Designing a minibinder for a lipocalin-like protein

The starting design is a 69-residue minibinder that rests its first helix and opening loop against a lipocalin-like domain-containing protein from Gammaproteobacteria.

Target: MRHQLIGLWQLTGMIYPETGQRVPFQEAIAPTIELIVYQDEGTFQFVKHFDGIDTVFDIATQQFSGSNKHAVIEHRQGRWTLEKDRLTEHSESDGKPKRVRILSVNETELIIEEPPKKGIALQMIYTRRSNLMK

Starting design: GLSKYFNAREFWTNVVLLKLNPNPSDEDIKEFASFLKKSGYEFIKELVKEEFKDHPKILEKIEKFVKEN

Structure prediction before any mutation:
Amino acid sequence: MRHQLIGLWQLTGMIYPETGQRVPFQEAIAPTIELIVYQDEGTFQFVKHFDGIDTVFDIATQQFSGSNKHAVIEHRQGRWTLEKDRLTEHSESDGKPKRVRILSVNETELIIEEPPKKGIALQMIYTRRSNLMK
Amino acid sequence: GLSKYFNAREFWTNVVLLKLNPNPSDEDIKEFASFLKKSGYEFIKELVKEEFKDHPKILEKIEKFVKEN
């Protein structure tokens, strides 16, 4: 599982909890993009930006770059740990760790159950992106 | 068109939370209506109507609060 988490992931959808139906964000309306990179040394970065086509994660500089760099809404970075199916993110900018449950991960897809919001644990679908990582 | 600030995660999160809450508060519905106003409700209102077609009381309040200033 740990090895499969390594890479660049884009939030592409959600699972409707009552039916298990997938809701693909790109087919609906998705003017913002959320990206997460998990690296083998235990570091992560998260970026949320307006629709920017050519955002790339540069491994050497540890930075997101692209034609829409000024469109960044949110950036977080820190360390991650994995214990079985429990993924913990320790953000440098947030003193409270984020704990999620990995429901599945493979070469193309990552499904994460987030902490409950108003009593509901939402399930998010991420797609692996190779063309956004150098 | 929709606002560049539209966020699909936020839209679908609100849809799910309101549908699964047996008694959503006016504050919860106002929060979603505020998001819809910022996003450009006129461009997504048919999607909202379809998603809440089985929840007419919630939809009525959404439409009321979207029109309020």
């Amino acid at each position: 599982m740990r090895h499969q988490l390594i890479g660049l992931w884009q939030l592409t959808g959600m699972i409707y909890p009552e039916t298990g139906q997938r809701v693909p964000f790109q087919e609906a309306i998705a003017p913002t993009i959320e990206l997460i990179v998990y690296q083998d040394e235990g570091t992560f970065q998260f970026v949320k930006h307006f629709d920017g086509i050519d955002t790339v994660f540069d491994i050497a500089t540890q930075q997101f770059s692209g034609s829409n760099k000024h469109a960044v809404i949110e950036h977080r970075q820190g360390r991650w740990t994995l214990e079985k199916d429990r993924l913990t993110e320790h953000s440098e900018s947030d003193g409270k760790p984020k704990r999620v449950r990995i429901l599945s991960v493979n070469e193309t897809e990552l499904i994460i159950e987030e902490p409950p919001k108003k009593g509901i644990a939402l399930q998010m679908i991420y797609t692996r992106r190779s063309n956004l990582m150098k | 068109g929709l606002s560049k600030y539209f966020n699909a995660r936020e839209f679908w999160t609100n849809v799910v939370l309101l549908k699964l809450n047996p008694n959503p508060s006016d504050e919860d519905i106002k929060e979603f209506a505020s998001f819809l106003k910022k996003s450009g409700y006129e461009f997504i209102k048919e999607l909202v109507k379809e998603e809440f077609k089985d929840h007419p009381k919630i939809l009525e309040k959404i439409e009321k609060f979207v029109k309020e200033n």

In helix 1, binder W12 lies against target M14, V23 and F25, while binder R9 forms salt bridges with target E34 and E114 and a hydrogen bond with target Y126. The opening loop meets target I29 and F50, and acidic side chains in helix 2 pair with target K118.

All structures and outcomes here are computed, and no experiment backs them. Each variant is compared with the reference, the best design so far, and its replacements are kept only if it becomes the new reference. Replacements always refer to the binder.

Problem. What happens with A8Y, W12R and N14Y in helix 1, plus F43E in helix 3?

Solution. This variant is far less likely to bind, by the model, and has no reliable placement. W12R puts a charge where a ring covered a hydrophobic patch, and A8Y adds bulk beside target F25. Either could be responsible, though the replacements at 14 and 43, which had no steady contacts, cannot be cleared.

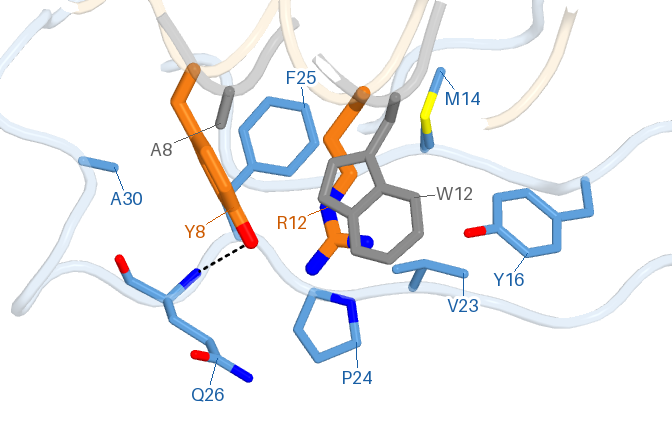
A8Y and W12R near target M14, V23 and F25, with old side chains gray, new ones orange and target residues blue. Here and below, any dashes link polar atoms that lie close in one sampled model; only those that persist from model to model count as bonds in the text.

Problem. How do two tyrosines in helix 1, W12Y and L17Y, affect the design?

Solution. Predicted affinity is about unchanged. Y12 covers target M14, V23 and F25 as tryptophan did, suggesting that a smaller ring suffices. Y17 keeps target K118 and I120 but loses K117.

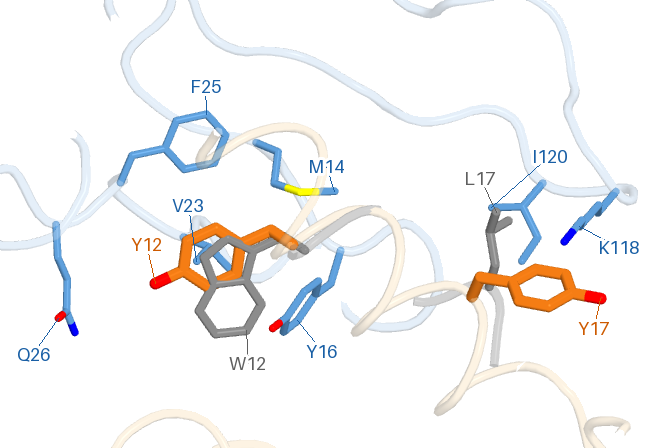
W12Y and L17Y with target M14, V23, F25, K118 and I120.

Problem. What follows from T13S and L17F, a turn apart in helix 1?

Solution. The variant is expected to bind about as well as the reference. Without threonine's methyl group, S13 only grazes target L122, while F17 rests on target K118 and I120. Both positions seem to allow some variation.

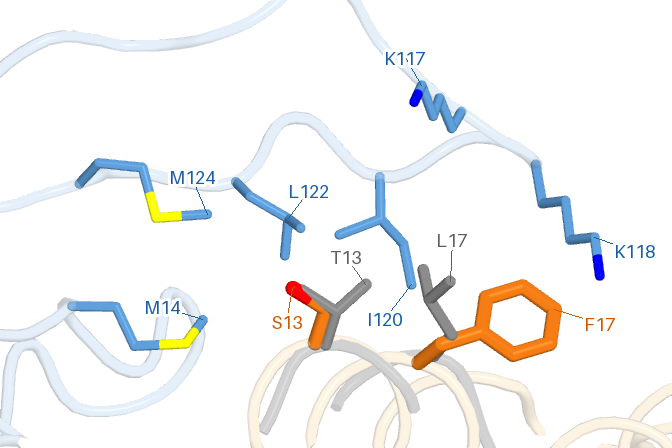
T13S and L17F beside target K118, I120 and L122.

Problem. What do F6P and N7Y do in the opening loop?

Solution. They are expected to reduce affinity, and the binder's placement becomes uncertain. Proline removes the ring that lay on target I29 and P31 and restricts the backbone. Tyrosine may crowd target T32, E34 and K48, which N7 only brushed. The two effects cannot be separated here.

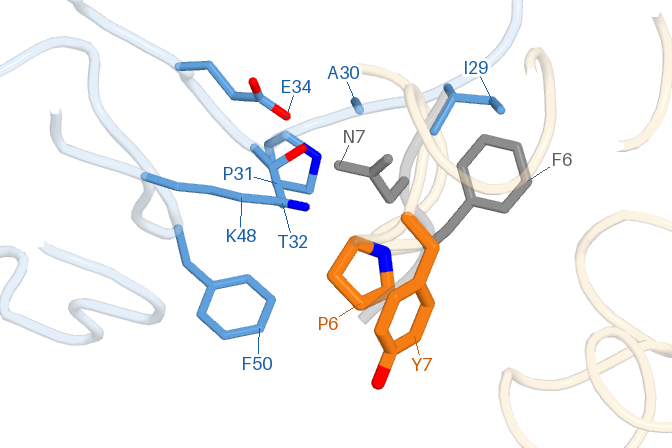
F6P and N7Y near target I29, P31, T32, E34 and K48.

Problem. How does the design fare with L2F and K4D, near its N-terminus?

Solution. By the model, it is about as likely to bind as before. F2 takes over leucine's contact with target I29, while the short D4 loses most of lysine's contact with target F50. That contact appears dispensable.

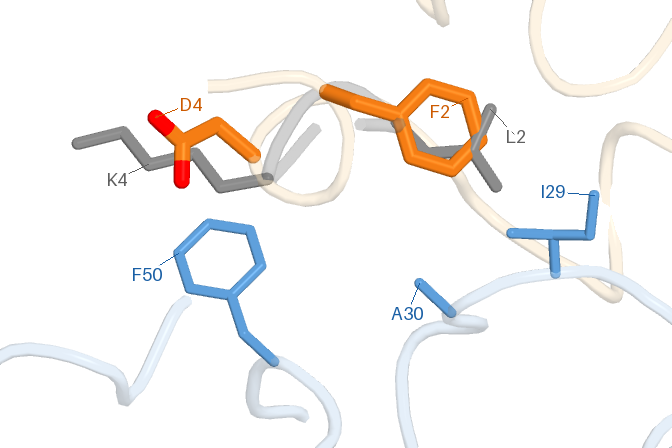
L2F and K4D near target I29 and F50, with the old binder laid onto the new pose.

Problem. What comes of L17I and L20W at the far end of helix 1?

Solution. Expected affinity stays roughly level. Both new side chains still meet target I120, but I17 loses target K117 and W20 loses target P17. The larger ring finds no new partner.

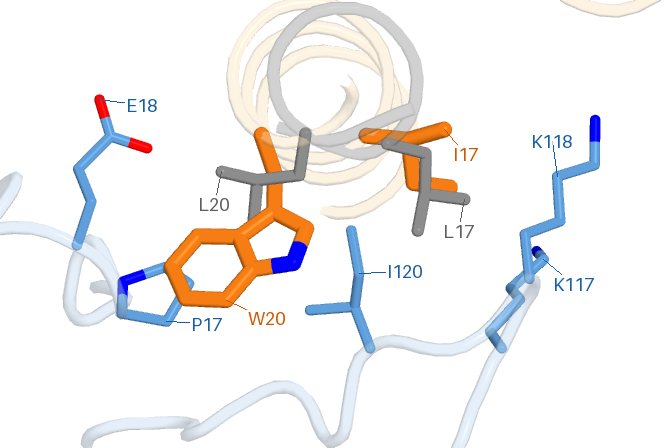
L17I and L20W with target P17, E18, K117 and I120.

Problem. What is the effect of F6W in the loop with R9L in helix 1?

Solution. A weaker binder is expected, with no dependable pose. Leucine cannot reproduce arginine's salt bridges to target E34 and E114 or its hydrogen bond to target Y126. Leaving those acids unpartnered is a plausible cause, although the bulkier W6 may contribute.

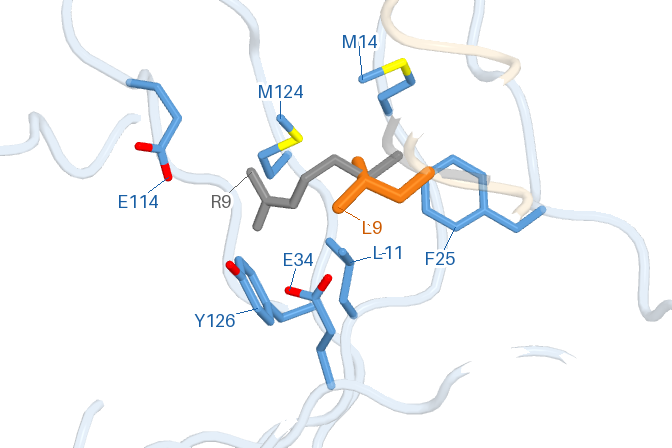
R9L among target L11, E34, E114 and Y126.

Problem. How does the combination of F6P, V16A, L17Y and F43R perform?

Solution. It is expected to enhance affinity and becomes the reference. Y17 keeps leucine's partners and adds target L122, while the smaller A16 retains target Y16 and L122 but gives up M14 and P17. Since L17Y earlier came with no gain, the ring may need the room that alanine leaves, but no replacement is isolated. P6 touches the target only lightly, R43 has no steady contact, and binder L2 now meets target F50. Proline at 6 is evidently acceptable in this setting.

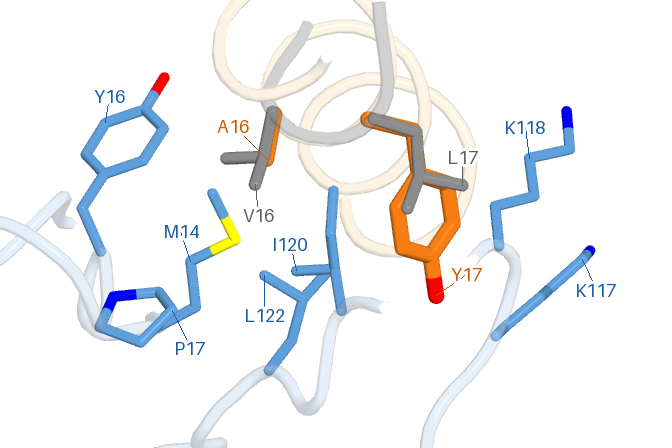
V16A and L17Y beside target Y16, K117, K118, I120 and L122.

Problem. What happens when L2E, P6F, N7M and A8Y are made in and just after the opening loop?

Solution. The variant is less likely to bind, by the model. Y8 gains hydrogen bonds to the backbone of target Q26, E27 and A28, and F6 and M7 also find partners. However, E2 leaves target F50, M7 cannot keep asparagine's hydrogen bond to target E34, and binder R9 loses target Y126 and approaches the like-charged target K98. The added bulk may displace the helix enough to outweigh the new contacts.

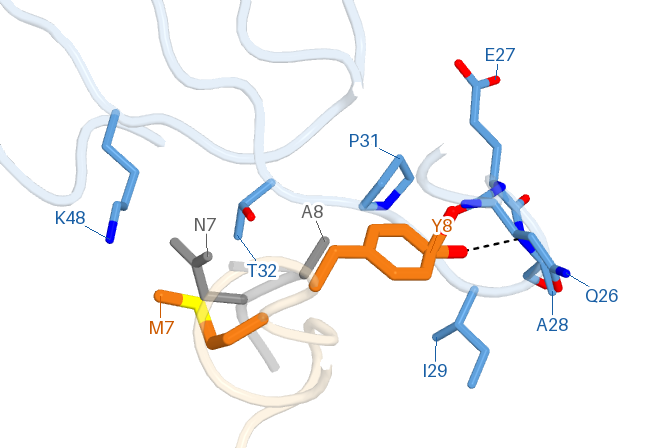
A8Y and N7M near target Q26, E27, A28 and T32.

Problem. What results from pairing P6F with R9K?

Solution. Little change in affinity is expected. K9 keeps the salt bridge to target E114 and lies along target L11, F25 and M124, but loses target E34 and Y126 and sits near target K98. F6 makes backbone hydrogen bonds with target A30 and T32. These may offset the losses, or a long positive side chain may be most of what position 9 needs.

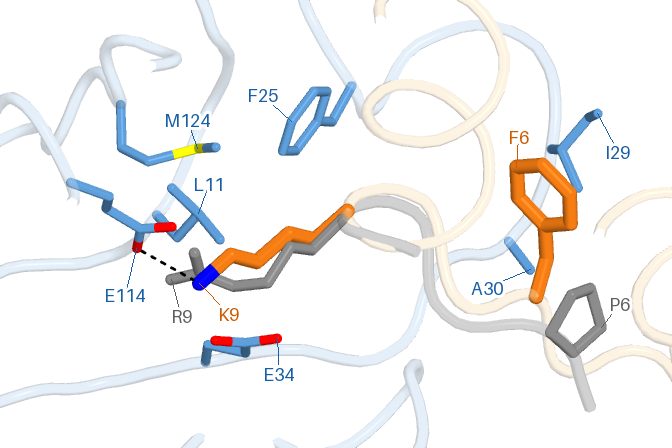
R9K and P6F with target L11, A30, E34 and E114.

Problem. How does helix 1 respond to A8D, R9W, F11V and L20M?

Solution. A much weaker binder is expected, and the model cannot place it with confidence. R9W removes the charge facing target E34 and E114, A8D sets an acid against target F25, and F11V shrinks a contact with target I29. These all look unfavorable, but their shares, and that of L20M, are unknown.

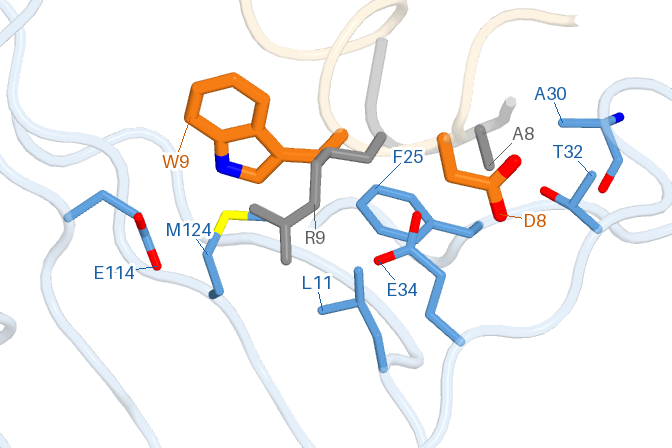
R9W and A8D near target F25, E34 and E114.

Problem. What do N7D, W12M, A16V and Y17L do together?

Solution. They are expected to reduce affinity. M12 loses target M14, and L17 keeps only target I120, so removing the rings thins the packing along helix 1. V16 trades target L122 for M14. D7 gains a salt bridge with target K48 but faces the negative target E34, and binder L2 and Y5 leave target F50. The loss may be spread over several sites.

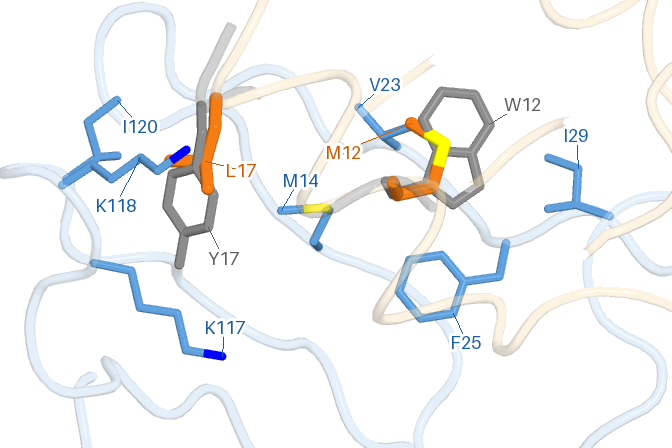
W12M and Y17L with target M14, V23, F25 and I120.

Problem. What is the outcome of N7S in the loop and I44L in helix 3?

Solution. This variant is expected to be a stronger binder and becomes the reference. S7 gives up the hydrogen bond to target E34 and makes only light contacts, while L44 packs against target I29, which isoleucine hardly reached. A better fit around that hydrophobic residue could explain the gain, as could a less crowded loop.

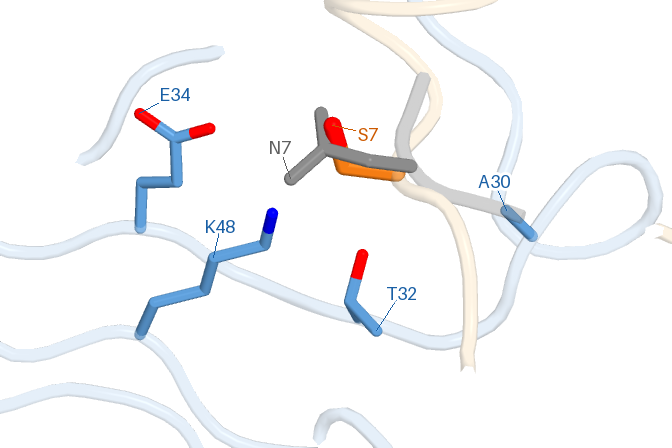
N7S beside target A30, T32, E34 and K48.

Problem. How do P6F, S7N, W12L and R43E change the prospects?

Solution. They are expected to reduce affinity sharply. In the current reference, R43 hydrogen-bonds to the backbone of target A28 and I29; glutamate cannot donate such bonds and makes no steady contact. L12 keeps target M14, V23 and F25 but falls short of I29, and binder Y5 leaves target F50. These losses apparently outweigh F6 packing on target I29 and P31 and N7 regaining target E34.

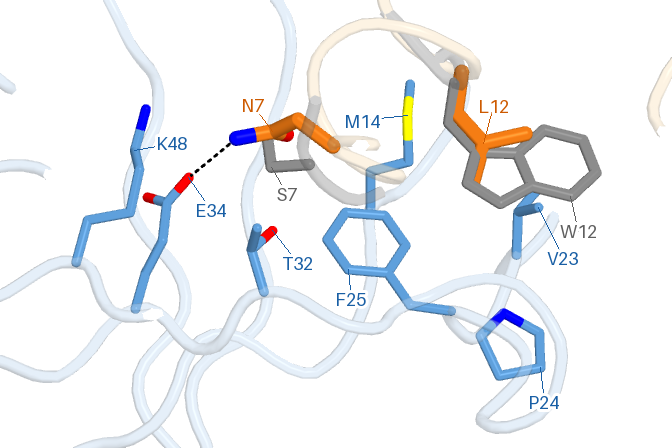
W12L and S7N with target M14, V23, F25 and E34.

Problem. What happens with W12Y and, just beyond helix 1, N21D?

Solution. The design is more likely to bind, by the model, and becomes the reference. Y12 keeps all of tryptophan's partners and adds a hydrogen bond to the backbone of target Q26. D21 has no steady contact, and binder Y17 and E31 lose target K118. The new bond may help, but W12Y brought no gain in the earlier setting, where that bond was absent, and N21D could also contribute.

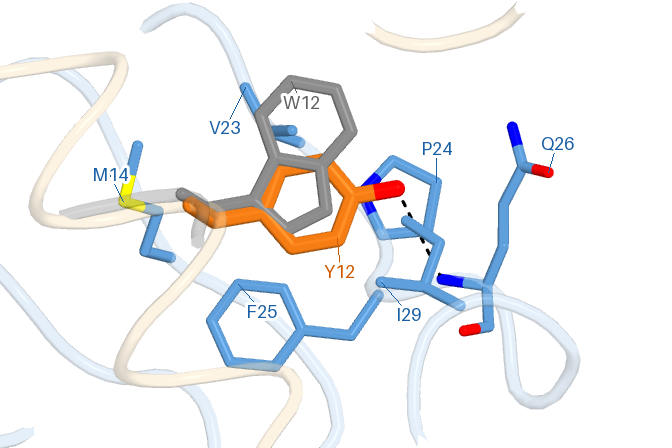
W12Y among target M14, V23, F25, Q26 and I29.

Problem. What is the effect of Y12F together with L47W in helix 3?

Solution. The expected binding is about the same. F12 preserves the packing but lacks the hydroxyl that bonded to target Q26, while W47 keeps target I29 and adds Q26. Either the ring matters more than its hydroxyl, or tryptophan compensates.

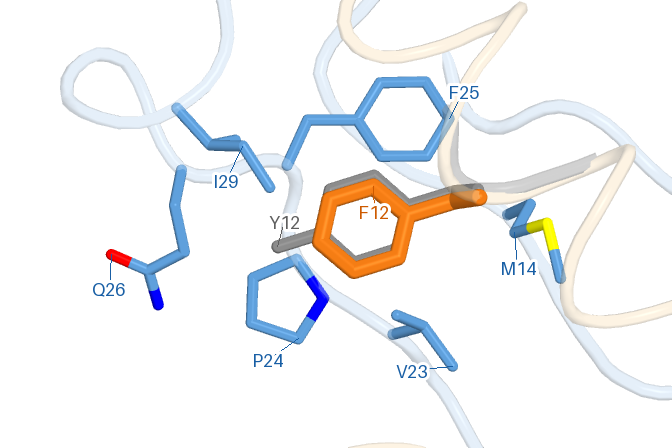
Y12F with target M14, V23, F25 and Q26.

Problem. What follows from Y5D in the loop and A8F in helix 1?

Solution. The variant is expected to be a far weaker binder. Y5 lay across target F50 and I73, whereas the short, charged D5 scarcely reaches F50. F8 spreads from target F25 onto Q26, E27, I29 and A30, yet this does not rescue the design. Losing the ring at 5 is a likely cost, and crowding at 8 may be another.

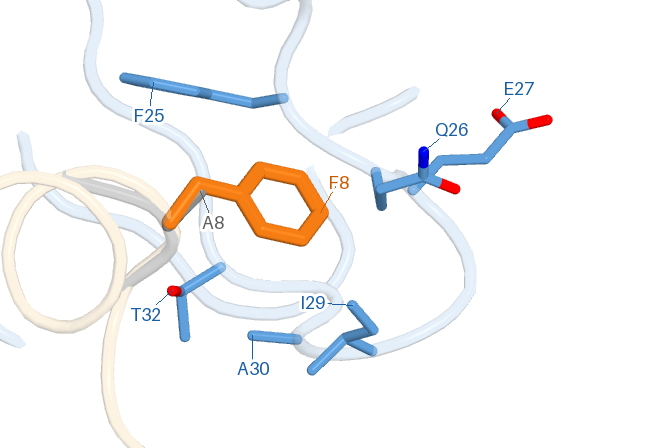
A8F near target F25, Q26, E27, I29 and A30.

Problem. How does the design fare with E10K, F11Y and Y17G in helix 1, plus L44A?

Solution. By the model, it is much less likely to bind, and no convincing pose emerges. Glycine removes the ring lying on target K117, I120 and L122 and tends to destabilize helices. L44A and F11Y alter the hydrophobic cover of target I29, and E10K brings positive charge toward target K48. Any of these could contribute.

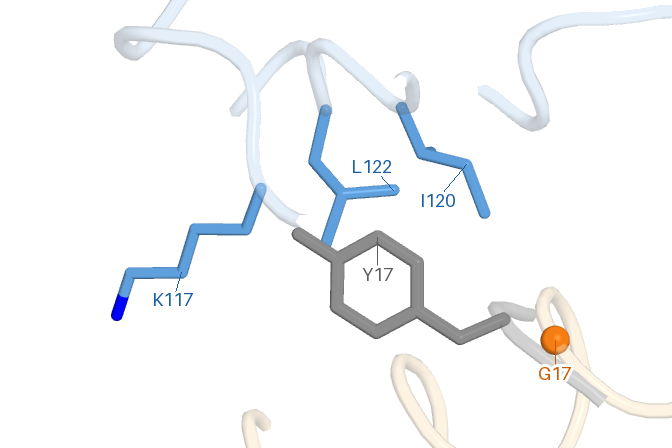
Y17G beside target K117, I120 and L122.

Problem. What comes of two alanines, L20A in helix 1 and S39A in helix 2?

Solution. They are expected to enhance affinity, and the variant becomes the reference. A20 gives up leucine's packing on target Y16 and I120, but binder Y12 and V15 now reach target Y16, and binder R9 reaches target M124, though binder A16 loses target L122. Less bulk may let the helix settle differently. Position 39 has no steady contact before or after, so any benefit there would be indirect, perhaps from alanine's preference for helices.

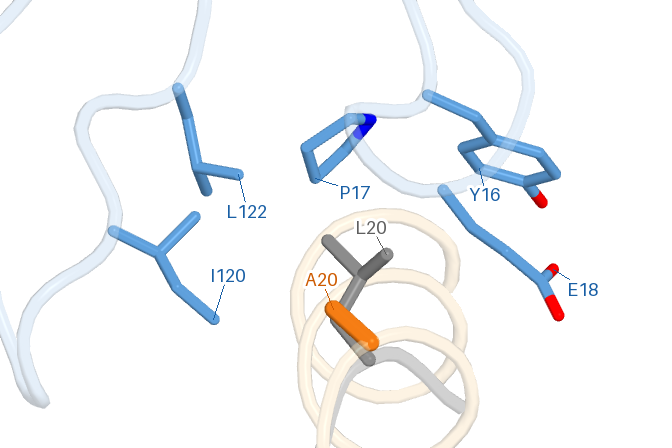
L20A near target Y16, P17, E18 and I120.

This last reference is the best design overall. It carries F6P, N7S, W12Y, V16A, L17Y, L20A, N21D, S39A, F43R and I44L, has a confidently modelled interface, and is expected to be a much stronger binder than the starting design.

Final design: GLSKYPSAREFYTNVAYLKADPNPSDEDIKEFASFLKKAGYERLKELVKEEFKDHPKILEKIEKFVKEN

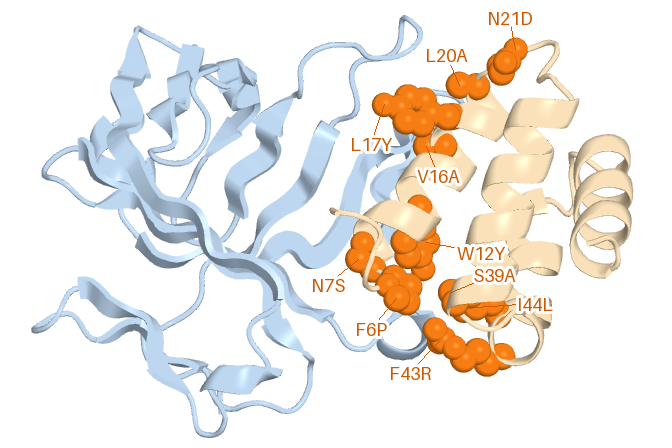
The final complex, with the target pale blue, the binder pale orange and side chains that differ from the start as orange spheres.

For this target, the predictions favor a helix with an aromatic ring at binder position 12 over target M14, V23 and F25, and a long positive side chain at 9 facing target E34 and E114. They favor a sizeable side chain at 17 against target I120, with tyrosine also reaching L122, and a ring at 5 on target F50 and I73. Target I29 is best surrounded by hydrophobic residues, here binder F11, L44 and L47, with binder R43 bonding to the nearby backbone. Small residues suit binder positions 7, 8, 16 and 20.

The predictions weigh against uncharged residues at 9, non-aromatic ones at 12, glycine at 17, acids at 5, 8 or 43, and large rings at 8, even when those rings add contacts. Because every variant combined replacements, these preferences are inferences from the overall pattern.